# Redesigning a minibinder against a cyanobacterial c-type cytochrome

Target, a c-type cytochrome from Cyanophyceae: MVGVPDRALAINVPQGAELFNSNCARCHINGQNLILPDKNLQYDTLQTYQMNSVEAIAHQIRHGKNIMPAFGDQFSPEQLENIATYVLMNAQQGWNAVAQSPSP

Starting binder: DEDDDEPFTPEEIRKMREYVRHVVRFYRRLIRNASPEERRRLRFELIDQIFFIIRQVRRQRRRNRRNQ

Folding the sequences together gives this model.
């Protein structure tokens, strides 16, 4: 592994994906926000709200915000980091890099 | 809690209508193109999202009262 700190090798992105799909995708599928569409998880939106880092995303998942519930009692710090990494990686790839899928 | 039995304020109702409108629009598109079996599942998910919205508006009401 080159160019990435060894700490990144401890991140479990597959677990992050599983936890996201089981707990977060109900509102955030494909990086959306079904309740507040302007507060979505697209990279540009994350950047605008200074949420484009694993630390910031994990903090928000832990504490919640407005209508988003807090998950700090449900997820360990490691699980929070794994979910946040999954979110950031997908945001950097555009969640749907092939196309902005049109609504069916 | 006893405070959760109070009628929603006009502002709370306005927020709930906005949130529900966005969720309904999303699910209507999915349901239109779904198989009969998936339509049933999607309708239950829509209903669950509406209850989630109501619960979170009530949760925010309790938080606001404790901070006042």
């Amino acid at each position: 592994m080159v160019g990435v700190p060894d700490r990144a090798l401890a991140i479990n992105v597959p677990q992050g994906a599983e936890l996201f799909n089981s707990n977060c995708a109900r509102c955030h599928i494909n990086g959306q926000n079904l309740i507040l569409p302007d507060k979505n998880l697209q990279y540009d939106t994350l950047q605008t709200y200074q949420m484009n880092s694993v630390e910031a995303i994990a903090h928000q998942i832990r504490h919640g915000k407005n209508i988003m519930p807090a998950f700090g009692d449900q997820f360990s710090p490691e699980q929070l980091e794994n979910i946040a990494t999954y979110v950031l990686m997908n945001a950097q790839q555009g969640w749907n890099a092939v196309a902005q899928s049109p609504s069916p | 809690d006893e405070d959760d039995d109070e009628p929603f304020t006009p502002e709370e109702i306005r927020k709930m209508r906005e949130y529900v409108r966005h969720v309904v629009r999303f699910y209507r598109r999915l349901i239109r193109n779904a198989s009969p079996e998936e339509r049933r599942r999607l309708r239950f998910e829509l209903i669950d999202q509406i209850f989630f919205i109501i619960r979170q508006v009530r949760r925010q009401r309790r938080r606001n009262r404790r901070n006042q």

All structures here are computed, so every effect on binding is a prediction rather than a measurement.

Variant 1. The predicted consequence of V23K+R63Y is weakened binding. These replacements put a charge in the binder's first helix and remove one from its second. Neither the start nor the variant settles into a reliable position on the target, so contacts cannot explain the difference. The start remains the working design.

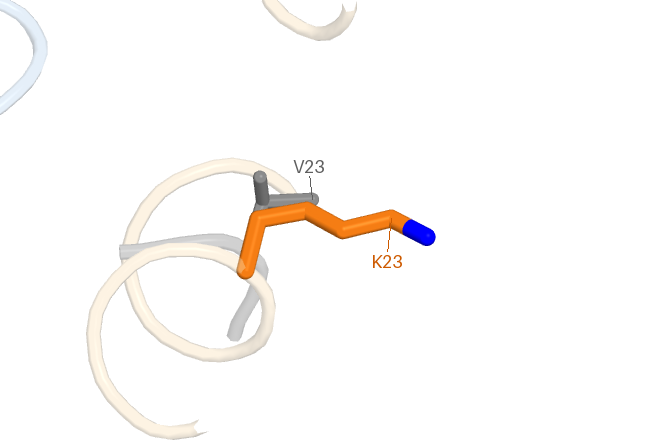
V23K, with the old binder laid onto the new pose and no target residue near enough to draw; close-ups show old side chains in gray, new ones in orange and target residues in blue. Each close-up shows one of several predicted models, with close polar atoms joined by dashes; a bond that most other predictions lack is treated as absent in the text.

Variant 2. The F26Y+Q60M variant looks like a better binder in the model, and becomes the working design. A defined complex now appears: Tyr26 on the first helix rests against target Leu34, and Met60 on the second against target Asn66 and Ile67. Methionine plausibly suits isoleucine better than polar glutamine does, but either replacement could be responsible.

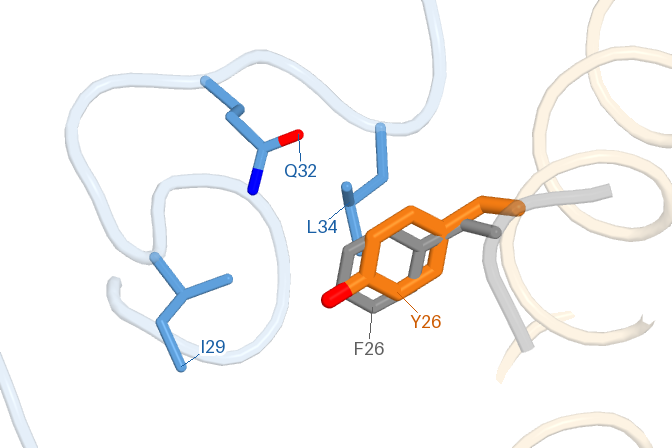
F26Y beside target Ile29, Gln32 and Leu34.

Variant 3. The predicted binding verdict on I53G+R59W is much worsened, with no reliable docking. In the working design's second helix, Ile53 lies against target Ile35, while Arg59 only grazes target Pro69. Glycine removes that hydrophobic contact and tends to destabilize helices, although the bulky tryptophan may also contribute.

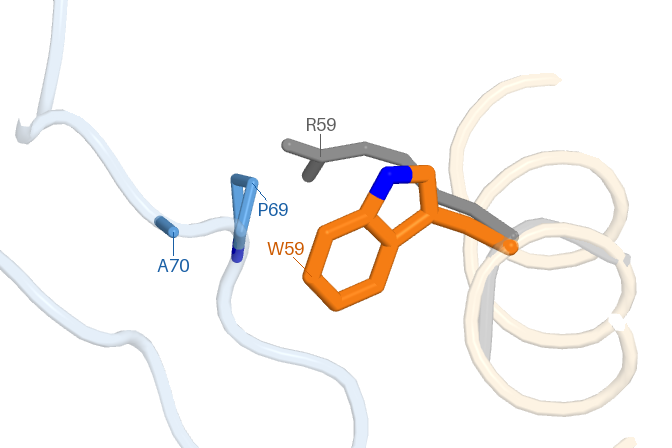
R59W near target Pro69 and Ala70, overlaid on the earlier pose.

Variant 4. With H22V+R63L, predicted binding weakens sharply and the binder's placement becomes uncertain. Binder His22 hydrogen-bonds to the backbone of target Ile35 and touches Pro37; binder Arg63 hydrogen-bonds to the backbone of target Asn66. Valine and leucine side chains can make neither bond, which may explain the loss.

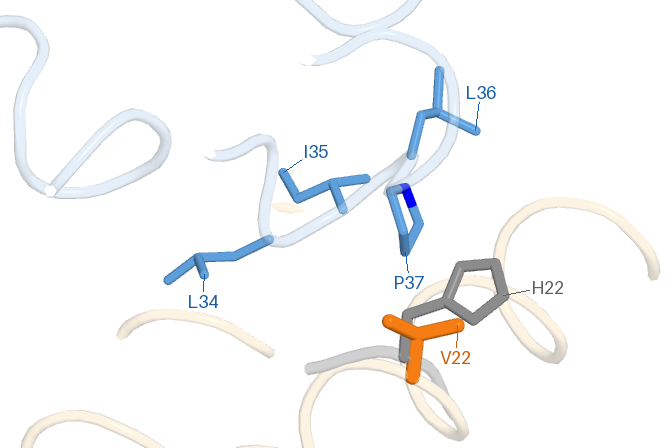
H22V near target Leu34, Ile35, Leu36 and Pro37, overlaid on the earlier pose.

Variant 5. The Y26G+F52L+R63S variant looks far worse than the working design, with no dependable modeled complex. It removes the Tyr26 ring from target Leu34 and shortens the side chain that reaches the target's Asn66 backbone. It also shrinks Phe52, which spans target Arg26, Ile35 and Pro69 from the second helix. These three losses cannot be separated.

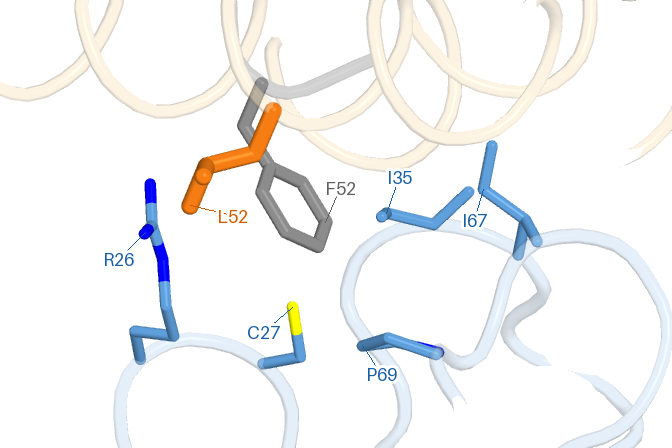
F52L near target Arg26, Cys27, Ile35, Ile67 and Pro69, overlaid on the earlier pose.

Variant 6. For Y26V+R59Q, the computed verdict is much worsened binding, without a trustworthy pose. Valine offers target Leu34 less surface than tyrosine and is a poorer helix former. Binder Arg59 has only a marginal contact to lose, though glutamine also removes its charge.

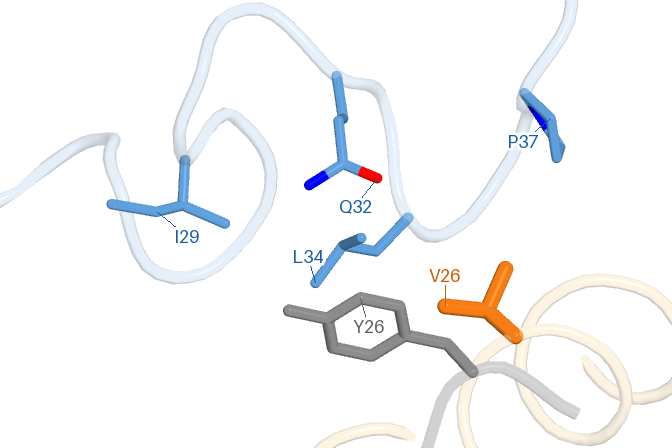
Y26V near target Ile29, Gln32, Leu34 and Pro37.

Variant 7. The expected consequence of H22M+Q49V is greatly weakened binding and an unresolved interface. Both original side chains hydrogen-bond to the target backbone, His22 at Ile35 and Gln49, from the second helix, at Arg26. The nonpolar replacements may leave those backbone groups without partners.

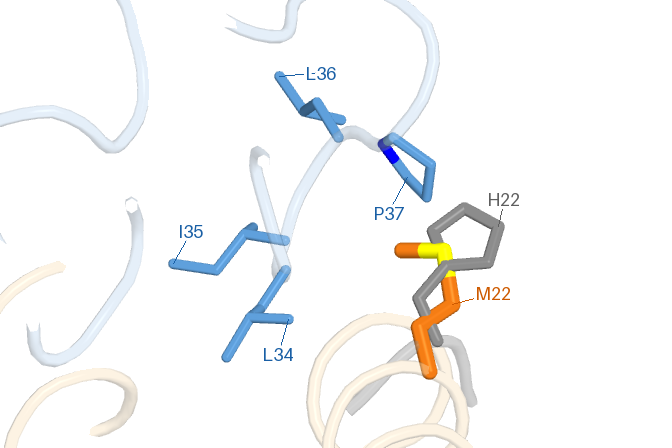
H22M near target Leu34, Ile35, Leu36 and Pro37.

Variant 8. The Y19F+D48E+R59K variant is predicted to bind less well, and its placement is unreliable. Tyr19, on the first helix, nestles against target Ile35, Leu36 and Ile67; Asp48, on the second, forms a salt bridge with target Arg26. All three replacements are conservative, which suggests that a hydroxyl or the exact reach of a charge matters somewhere among them.

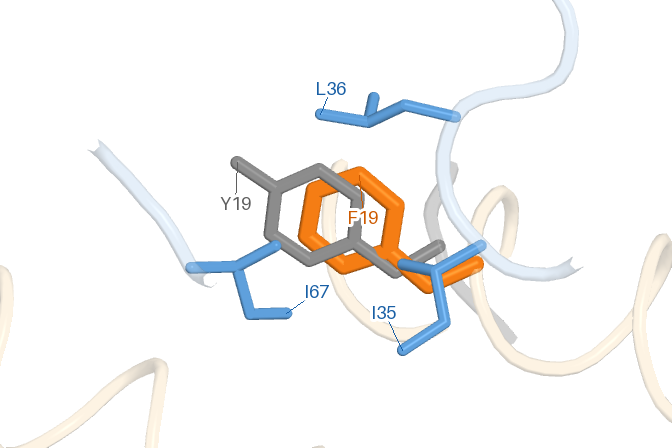
Y19F near target Ile35, Leu36 and Ile67.

Variant 9. The modeled verdict on H22Y+R59K is much worsened binding, with no settled complex. Tyrosine can donate a hydrogen bond, but may be too long to reproduce the one from His22 to the target's Ile35 backbone. Lys59 also appears in variant 8 and could share the blame.

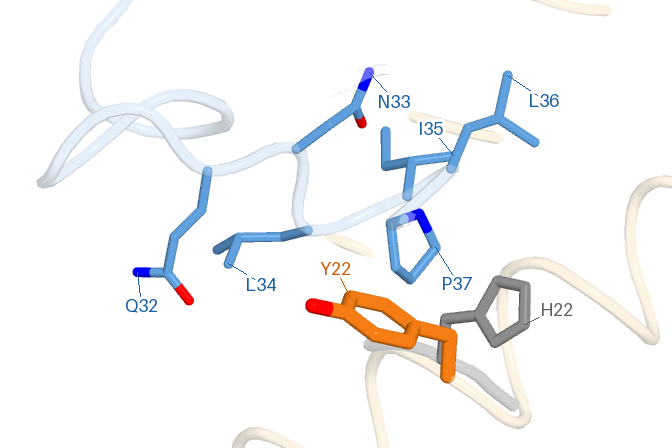
H22Y near target Gln32 through Pro37, overlaid on the earlier pose.

Variant 10. H22N+E38Q strengthens predicted binding, and both replacements carry forward. Binder Asn22 keeps the backbone hydrogen bond to target Ile35 and the contact with Pro37. Unlike valine, methionine or tyrosine, asparagine holds a donor at roughly histidine's reach. Position 38, in the second helix, has no lasting target contact before or after, so the contacts explain why the pair is tolerated but not why it gains.

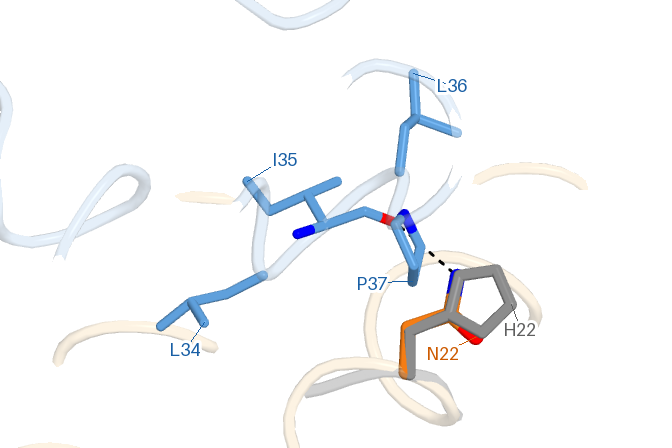
H22N beside target Leu34, Ile35, Leu36 and Pro37.

Variant 11. In the model, Y19H+F52Y looks far worse than the working design and fails to dock convincingly. Histidine gives target Ile35, Leu36 and Ile67 a smaller, more polar ring. Tyr52 adds a hydroxyl where Phe52 fits among target Arg26, Cys27, Ile35 and Pro69. Either could be costly, since burying an unpaired polar group is unfavorable.

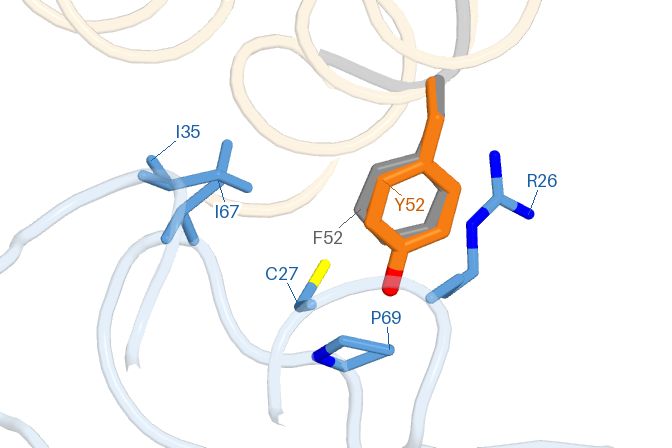
F52Y near target Arg26, Cys27, Ile35, Ile67 and Pro69, overlaid on the earlier pose.

Variant 12. The prediction for Y19L+Q56R+V57Y is much worsened binding, with no clear pose. Leucine removes the ring at binder position 19. On the second helix, Gln56 lies against target Ile67 and Pro69, and Val57 brushes Ile67. Larger side chains at both positions may crowd this target loop.

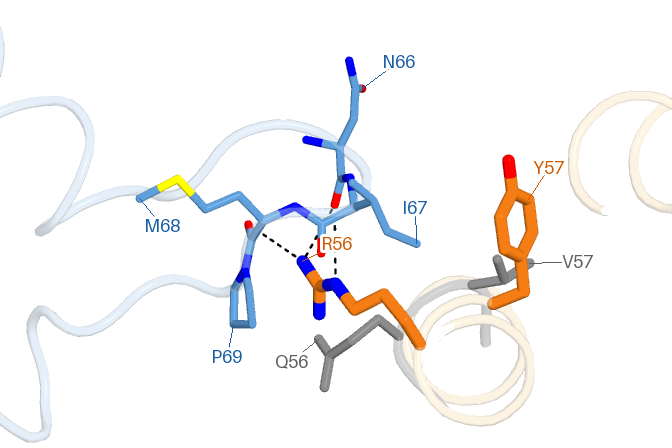
Q56R+V57Y near target Asn66, Ile67, Met68 and Pro69.

Variant 13. The predicted consequence of E18R+M60I is stronger binding, making this the working design. On the first helix, Glu18 skims target Leu36, whereas Arg18 has no steady partner. Ile60 touches target Asn66 and Ile67 just as Met60 does. Its less flexible side chain might help, as might the charge reversal, but the contacts reveal no clear cause.

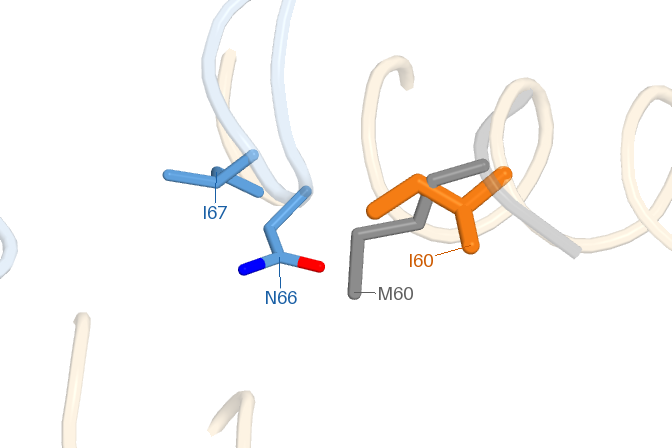
M60I beside target Asn66 and Ile67.

Variant 14. The Y26V+Q38F variant looks like a much poorer binder in the model. Val26 still touches target Leu34, and position 38 stays off the interface. Farther away, binder Gln49 loses a hydrogen bond to target Arg26, and Ile60 loses contact with target Ile67. Tyrosine may help seat the whole binder, consistent with variant 6, though Phe38 could also be responsible.

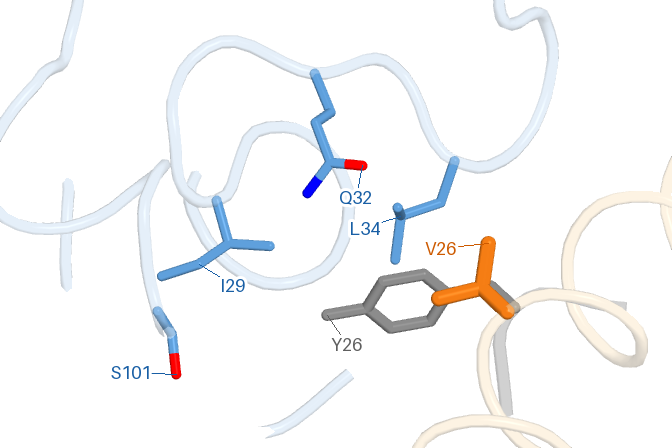
Y26V near target Ile29, Gln32, Leu34 and Ser101.

Variant 15. The computed verdict on V23Y+Y26L+D48Q is much worsened binding, with no credible docking. Binder Val23 fits against target Leu34 and Ile35, where tyrosine may be too bulky. Leu26 gives up the ring beside Leu34, and neutral Gln48 cannot keep the salt bridge to target Arg26.

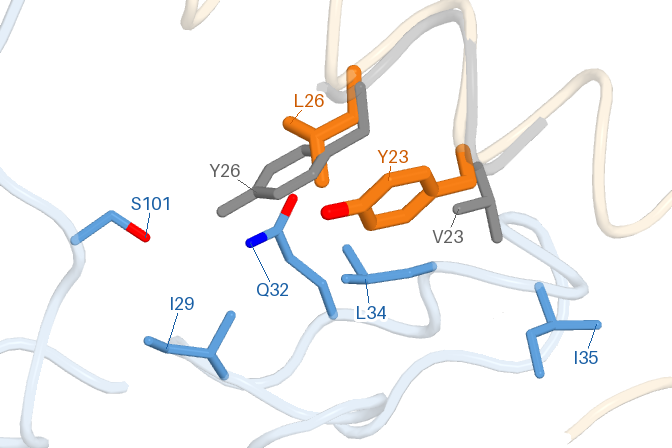
V23Y+Y26L near target Ile29, Gln32, Leu34, Ile35 and Ser101, overlaid on the earlier pose.

Variant 16. D1S+R18I+Q49M is expected to strengthen binding, and all three replacements are kept. Binder positions 1 and 18 have no steady target contact either way. Met49 trades glutamine's hydrogen bonds to target Arg26 for packing against Arg26, Cys27 and Ile35, while Ile60 loses touch with target Ile67. The new packing is a plausible, though not isolated, cause. Methionine may reach surface that the short valine of variant 7 cannot.

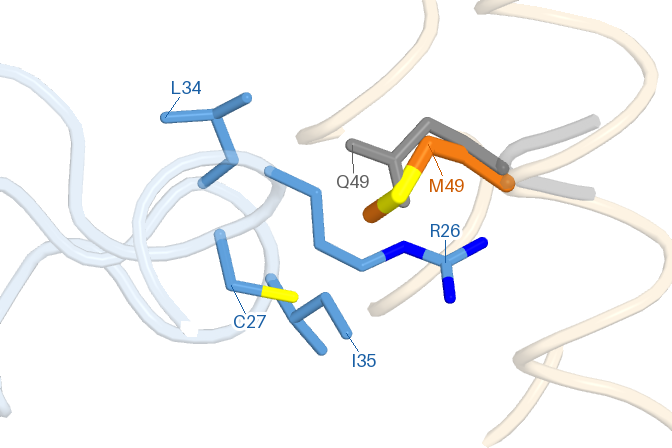
Q49M beside target Arg26, Cys27, Leu34 and Ile35.

Variant 17. The Y19F+Y27I variant looks far worse than the working design, and its predicted placement is uncertain. Tyr27, on the first helix, makes only glancing contact with target Leu34. Phe19 keeps a ring for target Ile35, Leu36 and Ile67 but lacks the hydroxyl, as in variant 8. That group may matter, although it has no evident hydrogen bond to the target and is never removed alone.

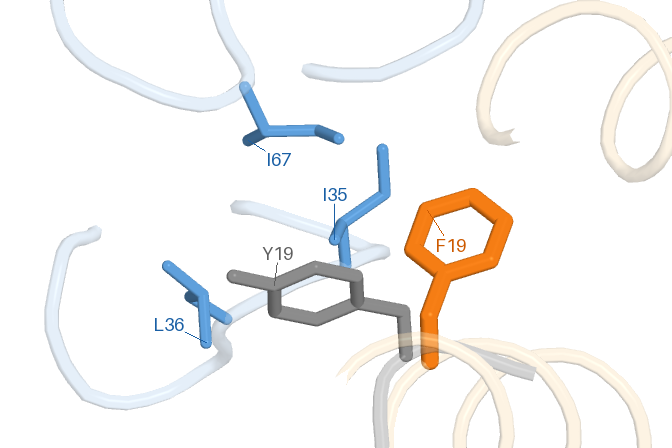
Y19F near target Ile35, Leu36 and Ile67, overlaid on the earlier pose.

Variant 18. The predicted verdict on N33R+R63E is improved binding, and the pair is kept. Position 33, in the first helix, remains off the interface. Arg63 by now only grazes target Asn66, and Glu63 has no steady target contact, but binder Arg59 gains a hydrogen bond to the Asn66 backbone. Glu63, one helical turn away, may help orient Arg59.

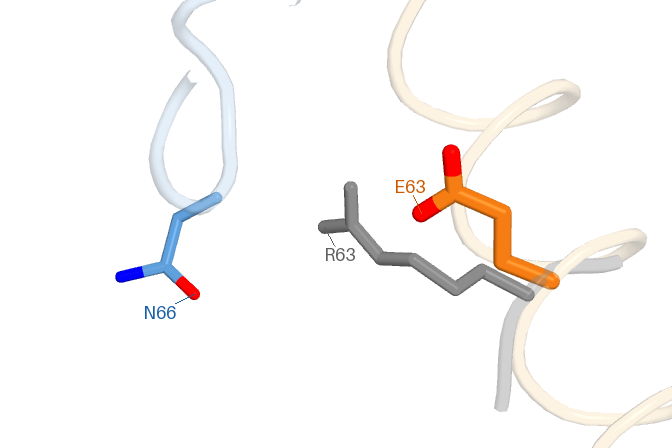
R63E near target Asn66.

Variant 18 is the best design overall, with a confidently modeled interface and far better predicted binding than the start. It carries D1S+E18I+H22N+F26Y+N33R+E38Q+Q49M+Q60I+R63E.

Final binder: SEDDDEPFTPEEIRKMRIYVRNVVRYYRRLIRRASPEQRRRLRFELIDMIFFIIRQVRRIRRENRRNQ

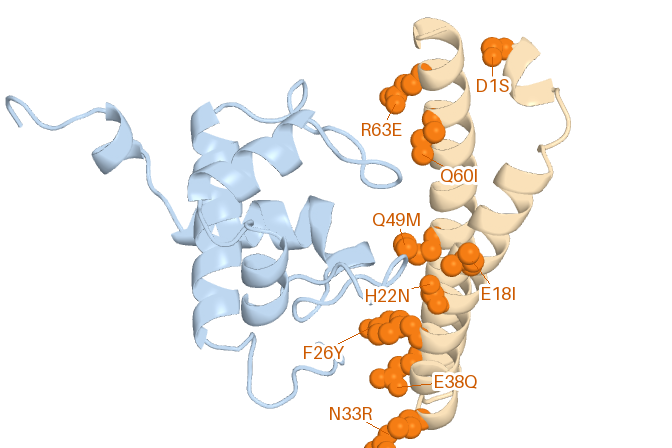
The final complex, with the target in pale blue, the binder in pale orange and side chains that differ from the start as orange spheres.

The predictions favor a binder that covers the target's hydrophobic loops, centered on Ile35. From the first helix, that means Tyr19 against target Ile35, Leu36 and Ile67, a compact Val23 against Leu34 and Ile35, and Tyr26 against Leu34. From the second, Met49, Phe52 and Ile53 converge on target Ile35, Phe52 and Gln56 cover Pro69, and a nonpolar residue at position 60 sits by Asn66.

Three polar contacts complete the favored interface: a short donor such as Asn22 to the target's Ile35 backbone, Asp48 to target Arg26, and Arg59 to the target's Asn66 backbone. The predictions argue against nonpolar or long side chains at binder position 22, replacing Tyr19, Tyr26, Asp48, Phe52 or Arg59, glycine at 53, and added bulk at 23, 56 or 57. Because every variant combines replacements, each of these preferences is an inference.